Interviewer: What is the target?

Designer: A lipoyl-binding domain-containing protein from a Leptospiraceae bacterium, possibly just one domain of it.

Interviewer: And the site?

Designer: Mostly β-strands, with many hydrophobic side chains and some charged loops. All structures and outcomes here are computed by comparing predicted interfaces, and none is measured.

Interviewer: The target sequence is MFKKFVQSGNPFIVDVQKQTSGYYCLLQEEGRADLSLAVESFEITGSDTFRIVTDRGAHNGTFAIAEGRYYLHLDGHTFILEEAGLDSDAAGGKNTHRSPMPGKILAVHVATGDTVDEDDTLVVVEAMKMENAIKASLSGTVTAVNCQVGDVITPEMVLVELEPG

The starting minibinder, our first reference, is SSSEIIISISLKEFLRLFKEAKEKQEKVPEDNEEAKEMLMSTYLVYLNIREYYGENGEGEEDEEEDEEVILLLEKFLSN

Computed backbone of the complex, before any changes:
């Protein structure tokens, strides 16, 4: 999973990859070195509490999730996180597939006319020094493939279009 | 139109919204992987803010760096 966040006009790209045991997290901000974090475990320990164990220590905190926002409180600090509508419910958003961040096409797994199921990998993008799969948002038929291996792409570019069904 | 818009973090507005959200919150299943991934993302952003604004972190400049971090956190709260 990776997401684009913005704080005070500064974009951050965060990628959380589930491992066999734990998670690997990478944050990238333009002009700064990448921040990486190995998470040994993340447990929801109560109705609004969690414990995270990382290579940088362990913390207990509280959280709330409401109306598409993630609220976090730990160590006397509080944060609100809202993902931009990259998994959008807007008209046409379900039929089109973009990268949430700039990157380079490593692989294209589909062609026009192919039938895909929800969560099938359509395109692999190199971003944040990692491979990130762009997956089908719904089952359907590929109506357009607008990229090829080696392309440098931006979030404004539609990579694959599907027709539902 | 733009799917890249993300709400900036505001710590003071957070306290108000956090209390409201906790009153409305349903139990989150322990196996909700999407919730875990988003909470870990939030934690990572928190670490980034601490490193960016307190990057030398310790020593005799703790007061000054802490004050700048506190001011930035207060600015996040001031909406």
């Amino acid at each position: 999973m990776f997401k684009k966040f913005v704080q005070s006009g500064n974009p951050f790209i965060v990628d959380v990859q589930k491992q066999t045991s734990g998670y690997y997290c990478l944050l990238q901000e333009e002009g700064r070195a990448d921040l990486s974090l190995a998470v040994e475990s993340f447990e929801i320990t109560g109705s609004d509490t969690f414990r995270i164990v990382t290579d940088r220590g362990a913390h207990n905190g509280t959280f709330a999730i409401a109306e598409g926002r993630y609220y976090l409180h730990l160590d006397g600090h509080t944060f609100i996180l809202e993902e931009a509508g990259l998994d959008s419910d807007a008209a046409g958003g379900k039929n089109t597939h973009r990268s949430p961040m700039p990157g380079k096409i490593l692989a294209v797994h589909v062609a026009t006319g192919d039938t895909v199921d929800e969560d099938d990998t359509l395109v692999v993008v190199e971003a944040m020094k990692m491979e990130n799969a762009i997956k089908a948002s719904l089952s359907g038929t590929v109506t357009a493939v607008n990229c090829q291996v080696g392309d440098v792409i931006t979030p404004e570019m539609v990579l694959v279009e599907l027709e539902p069904g | 139109s733009s799917s890249e818009i993300i709400i900036s973090i505001s710590l003071k507005e957070f306290l108000r919204l956090f209390k409201e959200a906790k009153e409305k919150q349903e139990k989150v299943p322990e196996d909700n992987e999407e919730a875990k991934e988003m909470l870990m993302s939030t934690y990572l952003v928190y670490l980034n803010i601490r490193e960016y604004y307190g990057e030398n972190g310790e020593g005799e400049e703790d007061e000054e760096e802490d004050e700048e971090v506190i001011l930035l956190l207060e600015k996040f709260l001031s909406n």

The first trial makes the binder substitutions Q25W, T42M, L44V and Y52E. What happens?

Designer: Computed binding goes down, and the pose is uncertain. In the reference, helix 2 sets T42 against target L72 and L81, and L44 among target L27, L35 and L37. Shorter valine may underfill that patch, but no substitution is isolated.

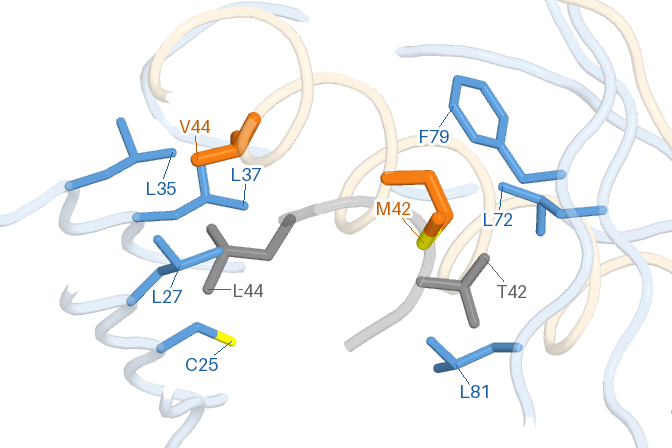
L44V and T42M overlaid on the earlier pose near target L27, L37 and L72, with old side chains gray, new ones orange and target residues blue. Throughout, dashed lines are the polar contacts of just the one model drawn; only those that persist from model to model count as bonds in the text.

Interviewer: What about A21L with L39Q?

Designer: The pair is predicted to weaken binding, with no reliable placement. Leucine might crowd target Y71, which A21 touches from helix 1, while polar glutamine seems ill suited to L39's place against target F42 and F63.

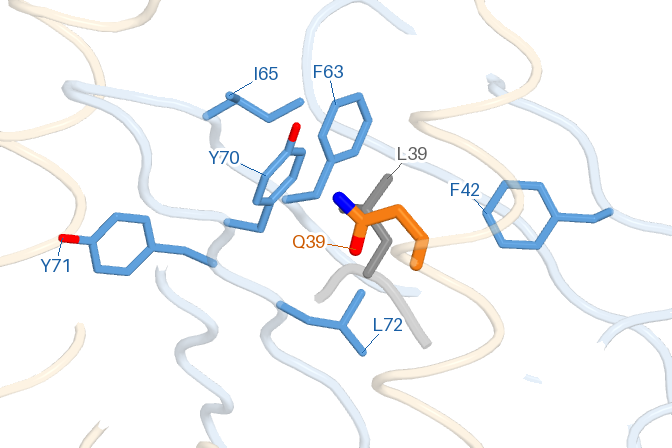
L39Q near target F42 and F63.

Interviewer: And L11K with S41M?

Designer: Computed binding goes up, making this the reference. On helix 2, S41 only grazes the target, whereas methionine nestles against target M1, F2, K3, F5, V14 and V16, plausibly filling a largely hydrophobic space. But K11 also brushes target G76 and the pose moves, so the credit is uncertain.

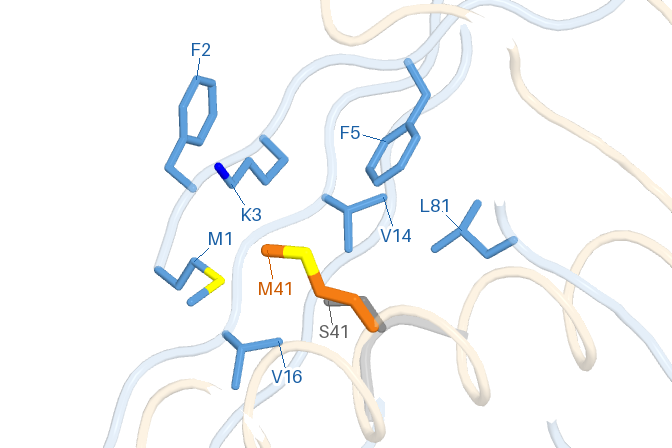
S41M near target M1, F5, V14 and V16.

Interviewer: How do V28Y, K36E, M38F and L73Y fare?

Designer: They are predicted to weaken binding. On helix 2, E36 loses target I44, and F38 trades target M1 for K3. Both tyrosines add contacts, which apparently do not compensate in the shifted pose.

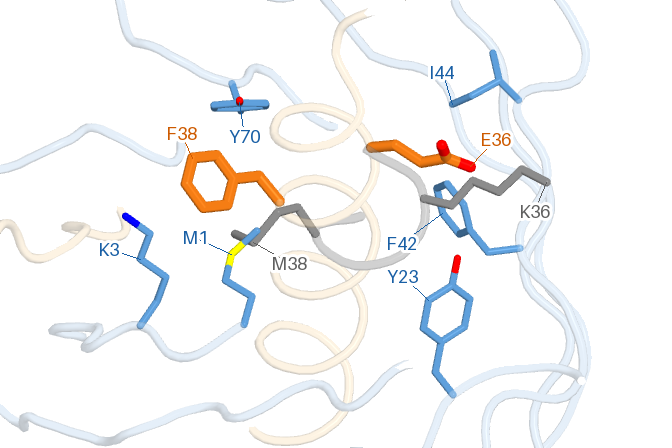
M38F and K36E near target M1, K3, F42 and I44.

Interviewer: What of A35M, K36A, M41F and E74L?

Designer: Computed binding drops sharply, and no pose is trustworthy. A rigid ring may not fit where flexible M41 does, and alanine lacks K36's reach toward target F42 and I44. Both explanations are guesses.

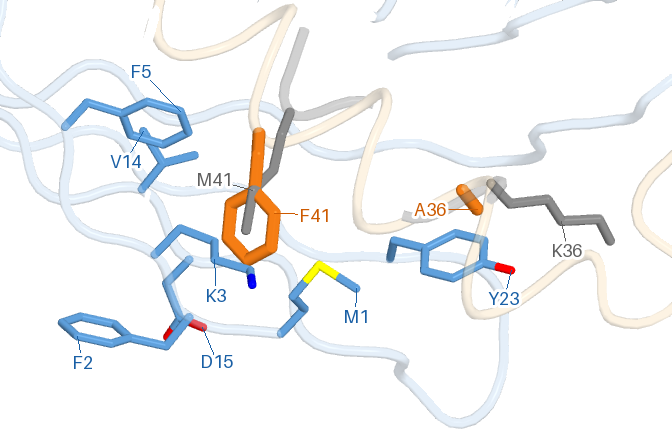
M41F and K36A overlaid on the earlier pose near target M1, F5, V14 and Y23.

Interviewer: Q25D and L44R?

Designer: These are predicted to weaken binding greatly, leaving the placement unresolved. Arginine would bring charge into the target leucines around L44. Aspartate cannot donate hydrogen bonds as Q25, in a binder loop, may do to the backbone of target S47 and I65.

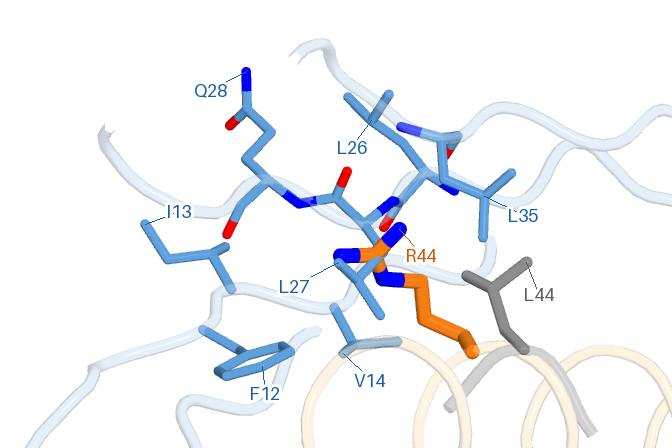
L44R overlaid on the earlier pose near target L26, L27 and L35.

Interviewer: What do S3Y, E4F, N48R and I70D do?

Designer: They are predicted to strengthen binding, and all join the reference. The pose shifts, and the binder's strand pairs with the target through backbone hydrogen bonds: Y3 to target A84, F4 to target K4 and V6, and I5 to target E82. F4's ring also meets target F5 and Y70. On helix 2, R48 forms a salt bridge with target E29, which N48 cannot. Pairing and charge may both help.

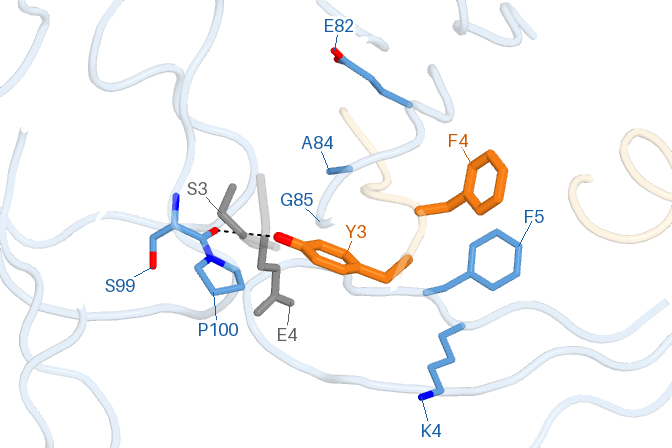
E4F and S3Y near target K4, F5, E82 and A84, with the old binder overlaid on the new pose.

Interviewer: And K11A, Q25A, V45A and R48A?

Designer: Computed binding falls. Gone are the hydrogen bonds of K11 and Q25 to the target backbone, V45's contact with target F79, and R48's links to target Q7 and E29. These polar anchors may matter collectively.

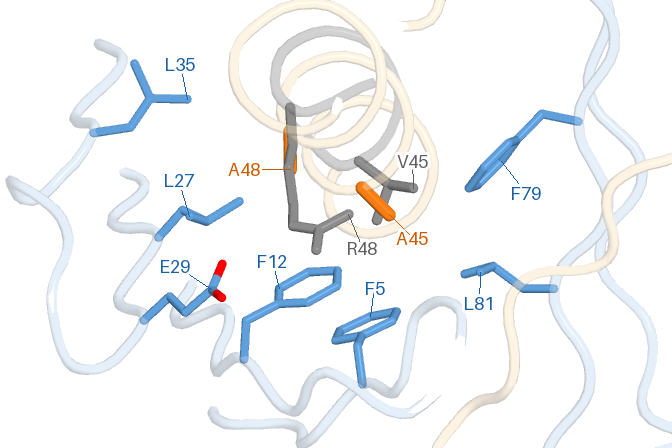
R48A and V45A near target F12, E29 and F79.

Interviewer: What about I6V, T42S, N56E and D62S?

Designer: Computed binding rises, and this becomes the reference. V6 keeps the strand's backbone bond to target V6 but gives up target F5, while S42 gives up target L81. Loop residues 56 and 62 make no lasting contact. The contacts do not explain the gain.

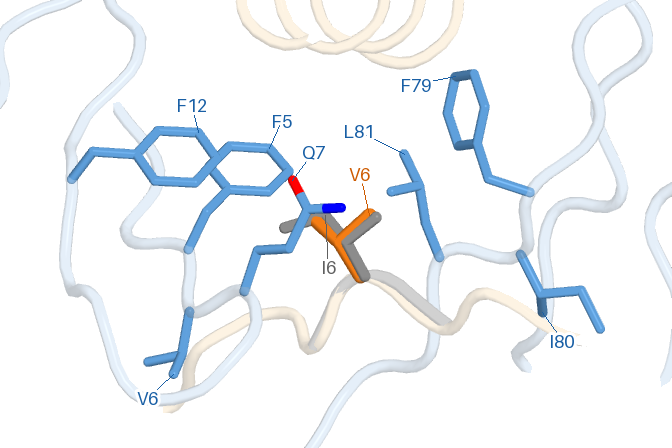
I6V near target F5, V6, F12 and F79.

Interviewer: I5K with K27L?

Designer: Computed binding is about the same, so the reference stays. K5 loses packing against target A84 and E156 but keeps the backbone bond to target E82, perhaps the more important feature. Loop position 27 stays off the interface.

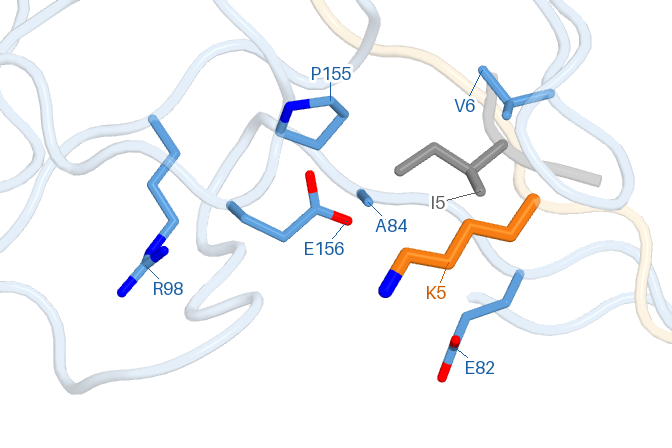
I5K near target E82, A84 and E156.

Interviewer: How about F4Y, F14L, F18I and S42D?

Designer: Together they are predicted to weaken binding substantially. Y4 keeps F4's contacts. On helix 1, however, L14 loses target Y71, L72, F79 and I80, and I18 loses target F63, A64 and Y71, suggesting that broad rings suit this surface. D42 bonds to the backbone of target L72, but its charge among hydrophobic residues could be costly.

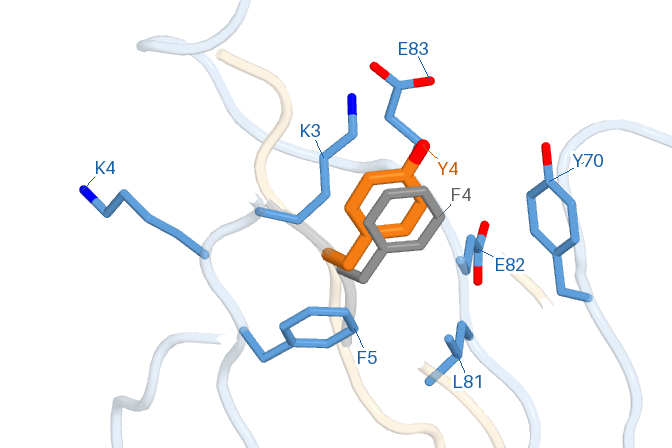
F4Y near target F5, Y70 and E82.

Interviewer: P29K and K36Q?

Designer: Predicted binding holds roughly steady, and neither is kept. Both positions lose touch with target I44, though Q36 still rests on target F42. That edge of the site seems tolerant.

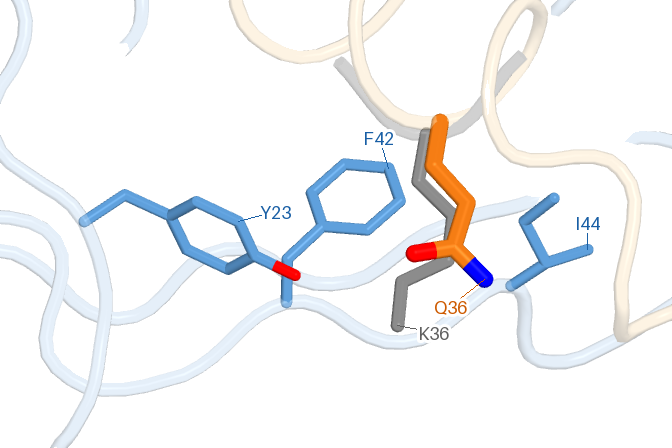
K36Q near target F42 and I44.

Interviewer: What happens with I7A, E30L, M41L and Y46Q?

Designer: Computed binding goes down. A7 keeps its backbone bond to target I80 but loses its packing, L41 misses target F2 and K3, and Q46 lacks Y46's hydrogen bond to target D75. L30's new packing against target I44 apparently cannot offset these losses.

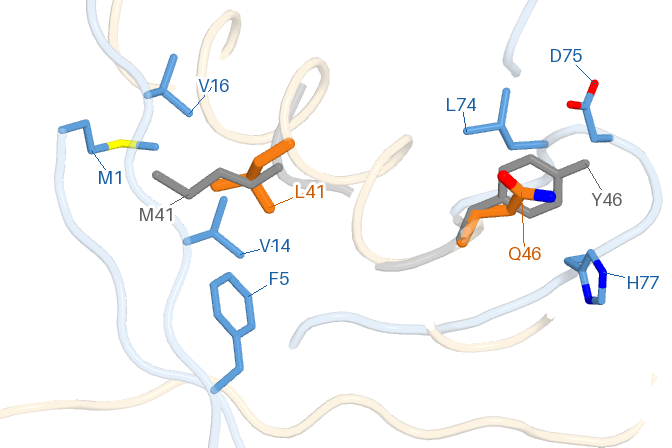
M41L and Y46Q near target F5, V14, D75 and H77.

Interviewer: And F4E, V6I, M41S and R48N?

Designer: Computed binding falls steeply. The strand pairs differently: E4 bonds to target E82 instead of K4 and V6, and I6 to target I80. S41 covers less surface, and N48 loses the salt bridge. Since I6 appears in earlier references, losing F4's ring is a likelier cause of the rearrangement.

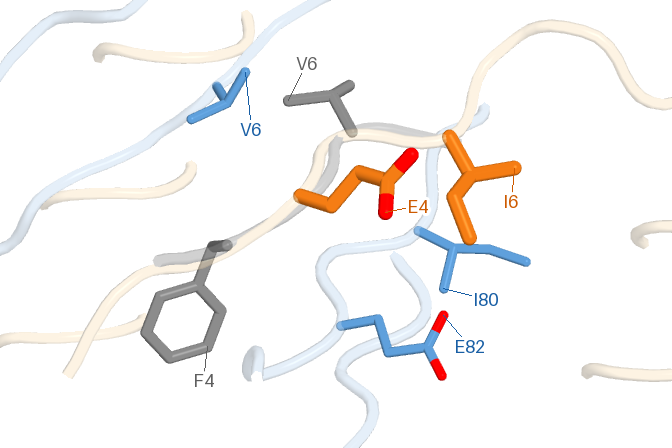
F4E and V6I near target V6, I80 and E82, with the old binder overlaid on the new pose.

Interviewer: What of S2N, Y3S, F18Y and M41S?

Designer: Computed binding barely changes, so the reference stands. S3 keeps the backbone bond to target A84, N2 adds one to target K4, and Y18 still meets target Y71. S41 retains only target F5 and V14, so methionine appears dispensable here, perhaps offset by the extra pairing.

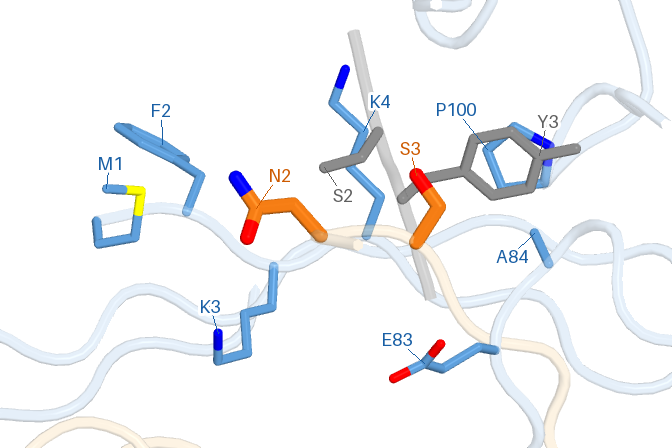
Y3S and S2N near target K4, A84 and P100.

Interviewer: I5M, V6A, F14L and Q25F?

Designer: The set is predicted to weaken binding. M5 and A6 keep their backbone bonds, but A6 loses target F12, F79 and L81, L14 again covers less, and F25 trades hydrogen bonds for packing. Pairing alone seems insufficient.

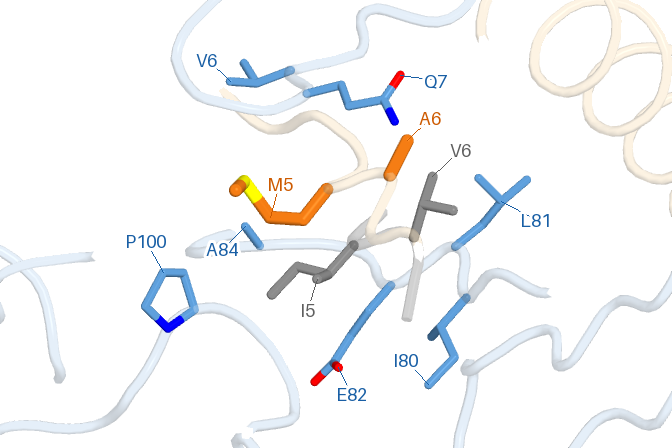
I5M and V6A near target V6, L81, E82 and P100.

Interviewer: Which design is best overall?

Designer: The ninth trial's, with a confidently modelled interface and far stronger predicted binding than the start. Its sequence is SSYFIVISISKKEFLRLFKEAKEKQEKVPEDNEEAKEMLMMSYLVYLRIREYYGEEGEGEESEEEDEEVDLLLEKFLSN

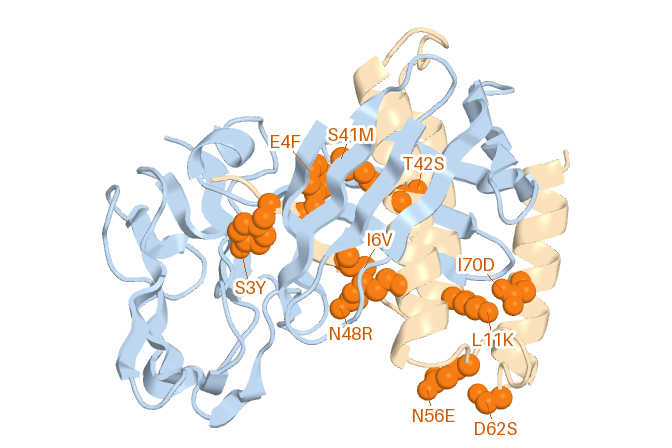
The final complex, with the target pale blue, the binder pale orange and side chains changed from the start as orange spheres.

Interviewer: So what does this target want?

Designer: The predictions favor a binder strand, residues 3 to 7, paired with target strands on both sides, with an aromatic at 4 and branched hydrophobics at 6 and 7. They favor aromatics at binder 14 and 18, and leucines at 39 and 44 against the target's hydrophobic face. Position 41 accepts methionine or, in one setting, serine. Binder Q25, Y46 and R48 supply polar links to the target's backbone, D75 and E29, respectively.

The predictions argue against charge at binder 4, 42 or 44, shrinking the aromatics on helix 1, and stripping the polar anchors. Because substitutions come in groups, each preference remains an inference.